Nanobody designs against a transglutaminase-like domain-containing protein

Target sequence: MQIYINSLFQRFTYTRDVKHPIDNWKYPKKGFDRVFGDCEDFSLQLLYDLAGQSNWRFWWYLISFQAVIWHVTSYNGNGHAVLWFRGKWADNMERTWYTTDKMRHTRRFPYLFPLVALKLIMARIVHGKS

Starting nanobody, numbered sequentially rather than by an antibody scheme: QVQLQESGGGSVQAGGSLRLSCVASGSSISGYIVDWYRQAPGKQRELVAGIDTNGRTAYGDFVKGRFTISRDNAKNTVYLQMDSLKPEDTAVYYCAAELDDPFPPPEEYWGHGTQVTVSS

Predicted complex (target, then binder):
């Protein structure tokens, strides 16, 4: 698991989304080119990489609840998204997987797989295919 | 179940090289993601290098091209070639394996560690 977070950190460039009623959730990319996005995009791409960049494994992890993306309030007070995968947490603020007892963010609500699908579909409709 | 044994550690002068080996037994290593970690006294364990089942590699930031991880599934072994060693590289080096499986794996497996000492 650690190799995937390290690999993504080296090729991820944080890009703040323009304010909009509908968040711009980008579908994860195949390959190892630089990825641009914010915290939810980091979480989506990390899960995709963990899934061997396979669409079926990516959705299987979400549907089987092996992976859950959470909306949290960061320790800085801002809205944030983090990935839970098989009992461990990761986000674009920490370079390592951490356990729930080390979580510094305040969990708010989970983005379950129907909501993830809706977010990706709505973002494509509103913001166009990226 | 897989069992891991590290070897190749020892003492070397700064600028020298070592090759660590992680030999697996009990199962084929080919289905496992294998990582090298290190831990110096009083410090947290940190990732040195990792290699997945498809041969994709990642390195800790401090490596800066000095180390190379590789796997030889026929020998059931993962290697860490360490070049241009510095005194800061002095630590116990651990090999760890995790099954690359879309269903929940039973556990993570660890070797016992090998001491690497780099003298100035």
């Amino acid at each position: 698991m650690q190799i995937y977070i390290n690999s993504l950190f080296q090729r991820f460039t944080y890009t703040r989304d323009v304010k909009h009623p509908i968040d711009n959730w980008k579908y994860p990319k195949k390959g190892f080119d630089r990825v641009f996005g914010d915290c939810e995009d980091f979480s989506l791409q990390l899960l995709y990489d963990l899934a061997g960049q396979s669409n079926w494994r990516f959705w299987w992890y979400l549907i089987s609840f092996q992976a859950v993306i959470w909306h949290v309030t960061s320790y800085n007070g801002n809205g944030h998204a983090v990935l839970w995968f098989r009992g461990k947490w990761a986000d674009n603020m920490e370079r390592t997987w951490y356990t729930t007892d080390k979580m510094r963010h305040t969990r708010r609500f989970p983005y379950l797989f129907p909501l993830v699908a809706l977010k990706l579909i709505m973002a494509r409709i509103v913001h166009g295919k990226s | 179940q897989v069992q891991l044994q590290e070897s190749g550690g020892g003492s070397v002068q700064a600028g020298g090289s070592l090759r660590l080996s992680c030999v697996a037994s009990g199962s084929s290593i080919s289905g496992y993601i294998v990582d090298w970690y290190r831990q110096a006294p009083g410090k947290q364990r940190e990732l040195v290098a990792g290699i997945d089942t498809n041969g994709r590699t990642a390195y800790g930031d401090f490596v800066k091209g000095r180390f190379t991880i590789s796997r030889d599934n026929a020998k059931n072994t993962v290697y860490l070639q360490m070049d241009s060693l510095k005194p800061e590289d002095t630590a116990v080096y651990y090999c760890a394996a995790e099954l690359d499986d879309p269903f929940p794996p039973p556990e993570e497996y660890w070797g016992h560690g090998t001491q690497v000492t780099v003298s100035s």

All structures described here, and every rise, fall or lack of change in binding, are computational estimates rather than measurements.

Design 1. Tyr59→Leu replaces an aromatic residue in the binder's CDR2 with a smaller aliphatic one. The starting nanobody is the reference, and its position on the target is too uncertain to say what Tyr59 touches. The replacement is predicted to make the binder less potent than the reference. The variant's position is also uncertain, so no contact explains the drop, and Tyr59 stays.

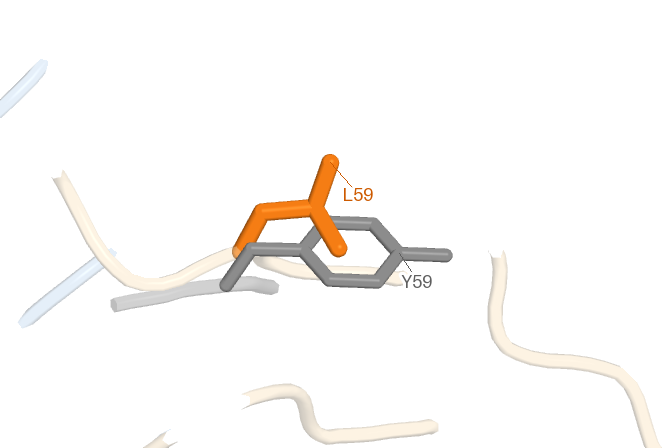
Tyr59→Leu, with the old side chain in gray and the new one in orange; target residues, blue in these close-ups, are too distant to appear. Here and below, any dashes link polar atoms that lie close in one sampled model; only those that persist from model to model count as bonds in the text.

Design 2. Arg56→Gly removes a long, positively charged side chain from the binder's CDR2. Its partners in the reference are likewise unknown. Under this replacement, predicted affinity moves downward. The complex remains unresolved, so any reason is tentative: glycine gives up arginine's reach and charge, and may also loosen the loop. Arg56 is retained.

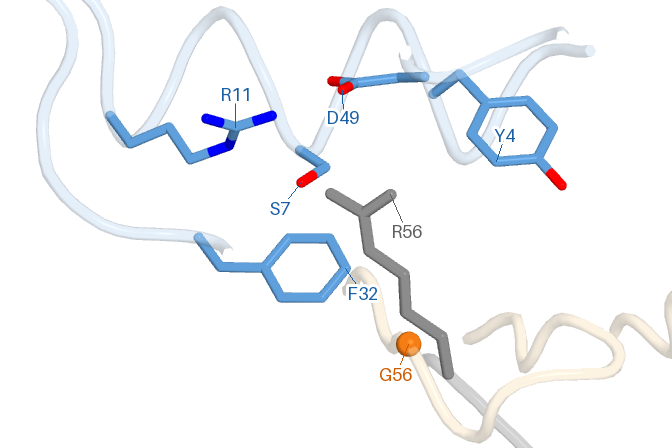
Arg56→Gly, shown with target residues Tyr4, Ser7, Arg11, Phe32 and Asp49.

Design 3. Thr57→Ile exchanges a hydroxyl-bearing CDR2 residue, with no assignable contacts, for a branched hydrophobic one. It is worth a look because it improves predicted binding. The binder now has a discernible position on the target, yet Ile57 makes no persistent contact with it. Any benefit is presumably indirect, perhaps through the shape of CDR2. This design becomes the reference, and Ile57 is carried forward.

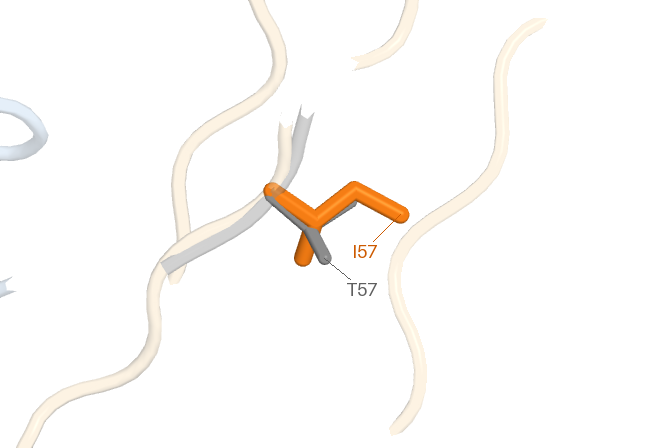
Thr57→Ile, with no target residue near enough to draw.

Design 4. Gly50→Asn adds a polar side chain in the binder's CDR2, where glycine just grazes the target's helical Ile3. The computed outcome, compared with the reference, is a large loss. The binder can no longer be placed reliably. There may be little room for a side chain here, and an amide would be a poor partner for hydrophobic Ile3. Gly50 is kept.

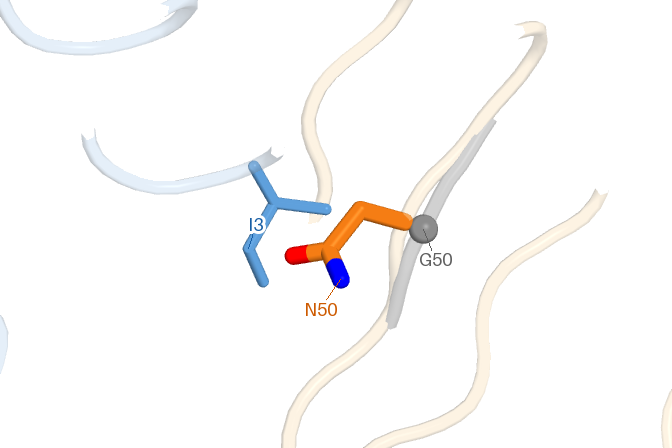
Gly50→Asn, overlaid on the reference pose beside target Ile3.

Design 5. Gly31→Asp introduces a negative charge in the binder's CDR1, at a position with no lasting target contact. The variant is predicted to bind about as strongly as the reference. Asp31 finds no steady partner either, which suggests that this position lies outside the interface and can accept a charge without gaining from it. The reference keeps Gly31.

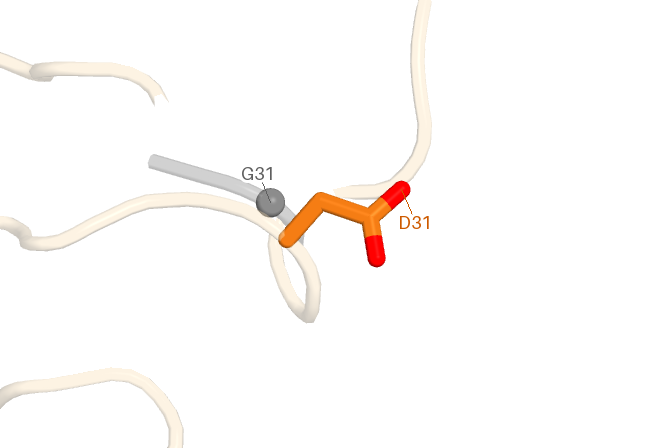
Gly31→Asp, with no target residue within drawing range.

Design 6. Ile33→Leu moves the branch point of a CDR1 side chain that rests against the target's Tyr4. Should the binder carry this replacement, its affinity is expected to fall. The modelled complex becomes uncertain. Since the two residues match in size and are both hydrophobic, the likely issue is shape, with isoleucine fitting the tyrosine ring or its own neighbours better. Ile33 remains.

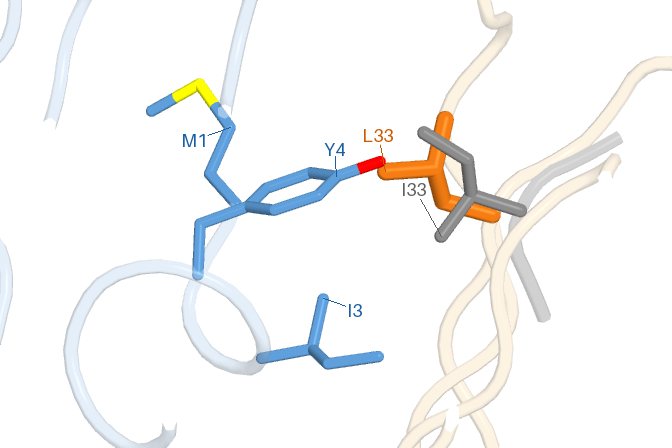
Ile33→Leu, shown with target Met1, Ile3 and Tyr4.

Design 7. Pro102→Tyr puts a large aromatic residue into the binder's CDR3. The proline lies against the target's helical Trp56 and Arg57, while its backbone hydrogen-bonds to target Trp60, Gln66 and Arg86. The replacement is predicted to leave the binder far less potent than the reference. No dependable binding arrangement remains. Tyrosine may be too bulky for the site, and it lacks the ring constraint that probably positions this backbone. Pro102 stays.

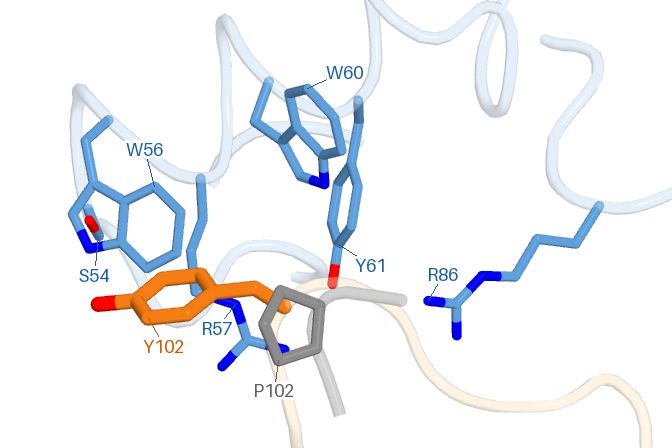
Pro102→Tyr, overlaid on the reference pose among target Trp56, Arg57, Trp60, Tyr61 and Arg86.

Design 8. Pro102→Gly removes the side chain at the same position, where proline meets target Trp56 and Arg57 and anchors a set of backbone hydrogen bonds. With glycine, computed affinity moves sharply downward. The binder again has no clear placement. Excess bulk cannot explain this result, so the shared problem is more likely the loss of proline's rigidity and packing surface. The reference is unchanged.

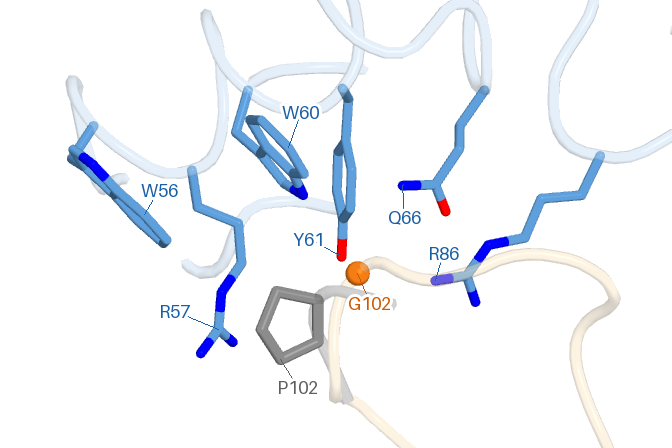
Pro102→Gly, shown with target Trp56, Arg57, Trp60, Tyr61, Gln66 and Arg86.

Design 9. Asp52→Tyr replaces a short acidic CDR2 residue that hydrogen-bonds to the target's Tyr4. The notable result is that it severely impairs predicted binding. The variant has no trustworthy position on the target. A carboxylate is a good acceptor for a tyrosine hydroxyl, and a much longer aromatic side chain probably cannot reproduce that geometry and may crowd the site. Asp52 is retained.

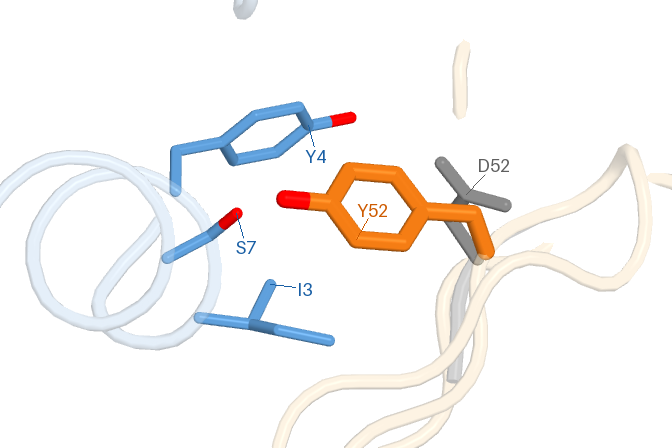
Asp52→Tyr, shown with target Ile3, Tyr4 and Ser7.

Design 10. Phe103→Thr substitutes a small polar residue for a CDR3 aromatic that only brushes Gln66 and Arg86, both in target loops. Against the reference, the predicted outcome is a heavy loss. The complex is no longer well defined. Such light contacts hardly explain so large an effect, though the phenyl ring may support the loop's shape or shield the neighbouring interface from water. Phe103 is kept.

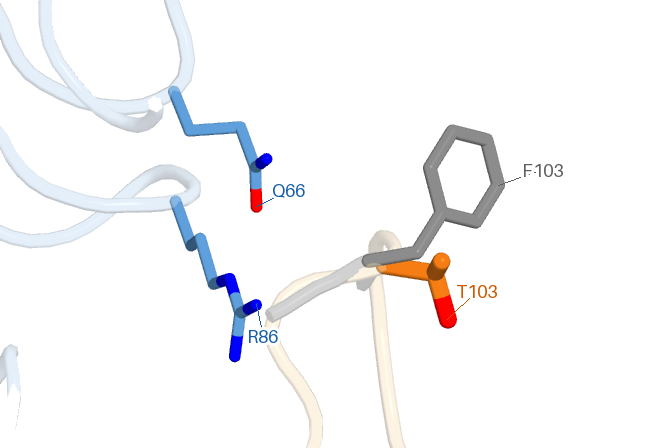
Phe103→Thr, shown with target Gln66 and Arg86.

Design 11. Pro102→Val offers a hydrophobic side chain of about proline's size at the binder position that sits against target Trp56 and Arg57. This variant probably binds much less strongly, according to the prediction. Its placement is unresolved. With large, minimal and similarly sized residues all faring badly, the best inference is that this site depends on proline's particular ring and the backbone shape it imposes. Pro102 remains.

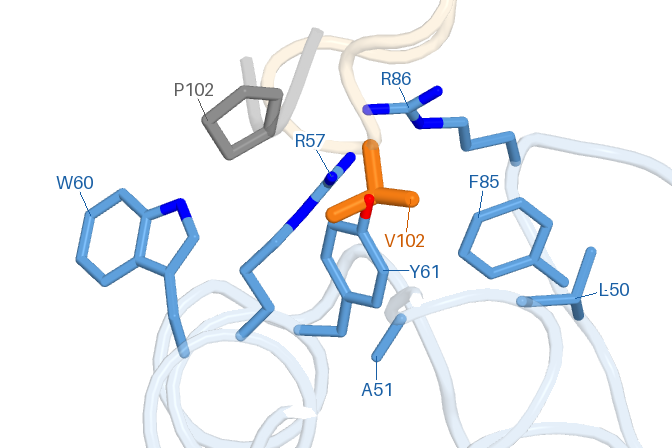
Pro102→Val, overlaid on the reference pose near target Leu50, Arg57, Trp60, Tyr61, Phe85 and Arg86.

Design 12. Gly50→Met places a flexible hydrophobic side chain where the binder's glycine lightly meets target Ile3. If the binder carries it, affinity is expected to fall steeply. The model cannot settle on a binding position. Methionine should suit isoleucine chemically, yet it does badly just as asparagine does, which points to limited space or a need for glycine's backbone freedom rather than to polarity. Gly50 stays.

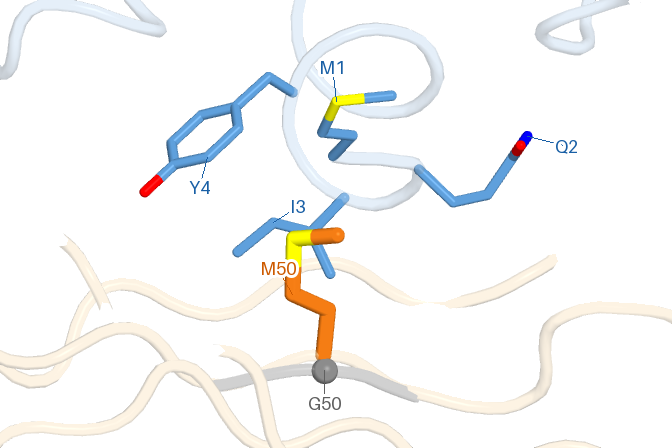
Gly50→Met, overlaid on the reference pose beside target Met1, Gln2, Ile3 and Tyr4.

Design 13. Phe103→Asp puts a negative charge where the binder's phenylalanine makes glancing contact with target Gln66 and Arg86. The computation indicates a binder much less potent than the reference. Although aspartate could in principle pair with arginine, no reliable complex emerges. Together with the threonine result, this suggests that the position needs a large nonpolar or aromatic side chain more than a polar one. Phe103 is retained.

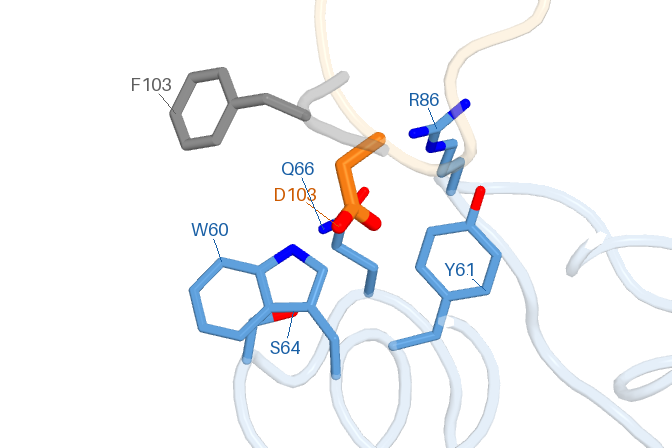
Phe103→Asp, overlaid on the reference pose near target Trp60, Tyr61, Ser64, Gln66 and Arg86.

Design 14. Pro104→Arg exchanges a rigid CDR3 residue, nestled against target Gln66, for a flexible, positively charged one. Under this replacement, predicted affinity moves strongly upward. Arg104 gives up the Gln66 contact and hydrogen-bonds through its backbone to target Arg86. Nearby, the binder's Pro102 gains packing against target Tyr61, and its Phe103 against target Trp56. The new bond is not a charge pair, so a likely explanation is that removing this proline lets the loop settle onto the aromatic helix. This design becomes the reference, carrying Ile57 and Arg104.

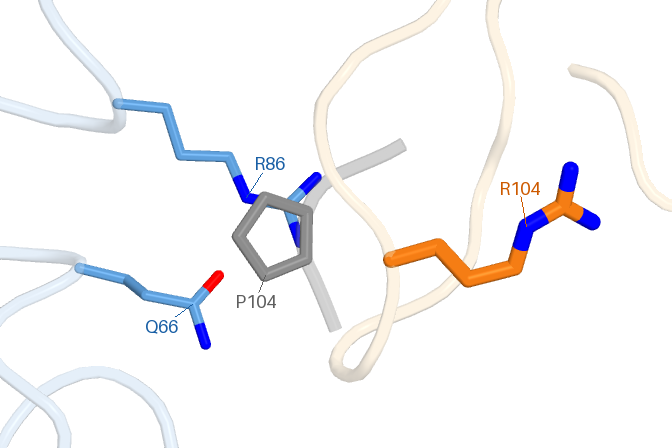
Pro104→Arg, shown with target Gln66 and Arg86.

Design 15. Ile57→Thr restores the starting residue at a CDR2 position where isoleucine has no steady target contact. It is informative because it leaves predicted binding about where it was. Thr57 also stays clear of the target, although the binder's neighbouring Arg56 loses its packing against target Tyr4. The earlier advantage of isoleucine therefore seems to depend on context, and matters little once Arg104 is present. The reference keeps Ile57.

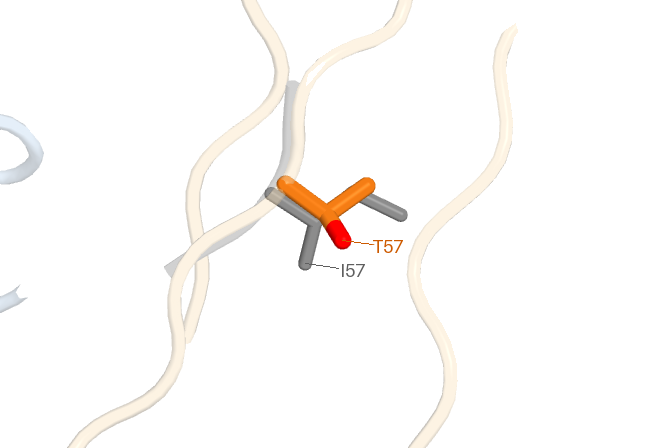
Ile57→Thr, with no target residue close enough to show.

The best overall is design 14, which carries Thr57→Ile and Pro104→Arg. It is predicted to bind far better than the starting nanobody, and its modelled interface is well defined.

Final sequence: QVQLQESGGGSVQAGGSLRLSCVASGSSISGYIVDWYRQAPGKQRELVAGIDTNGRIAYGDFVKGRFTISRDNAKNTVYLQMDSLKPEDTAVYYCAAELDDPFRPPEEYWGHGTQVTVSS

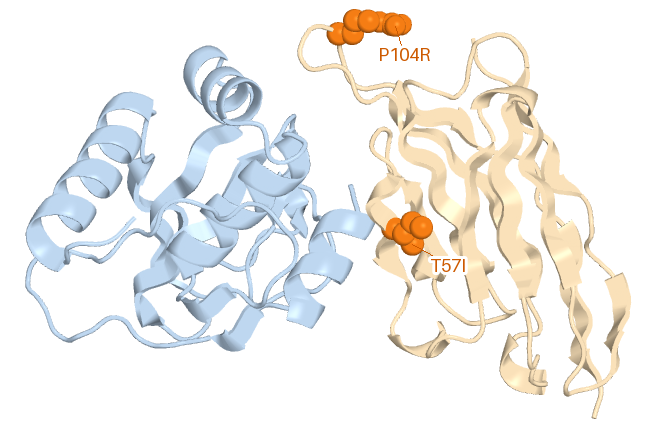
The whole final complex, with the target in pale blue, the binder in pale orange and the changed side chains, Ile57 and Arg104, as orange spheres.

The predictions favor a binder that covers two neighbouring parts of this target. At the N-terminal helix, they favor binder Ile33 against target Tyr4, a short hydrogen-bonding Asp52 directed at the same tyrosine, and glycine at binder position 50. Binder Arg56 supplies a long cationic side chain that lies along target Tyr4 and Phe32, hydrogen-bonds to Ser7 and forms a salt bridge with Asp49, despite the like charge of nearby target Arg11. Binder Tyr59 bonds to target Gln10 through its backbone, which does not explain why leucine does worse there.

At the target's aromatic helix, the predictions favor a precisely shaped CDR3. Binder Pro102 sits against target Trp56, Arg57 and Tyr61, with backbone hydrogen bonds to Trp60 and Gln66, while binder Phe103 presents its ring to both tryptophans. At binder position 104, arginine is preferred to proline, possibly for backbone freedom, though no other residue is tested there.

Other modelled contacts are untested by replacement. The binder's nonpolar Leu47 and Ala58 cover target Ile3, and its acidic Asp61 and Asp100 pair with target Arg95 and Arg57, respectively. Binder positions 31 and 57 make no steady target contact and appear more forgiving. The predictions argue against adding a side chain at binder position 50, bulk at 52 or a small polar residue at 103, and against giving up Ile33, Arg56, Tyr59 or Pro102.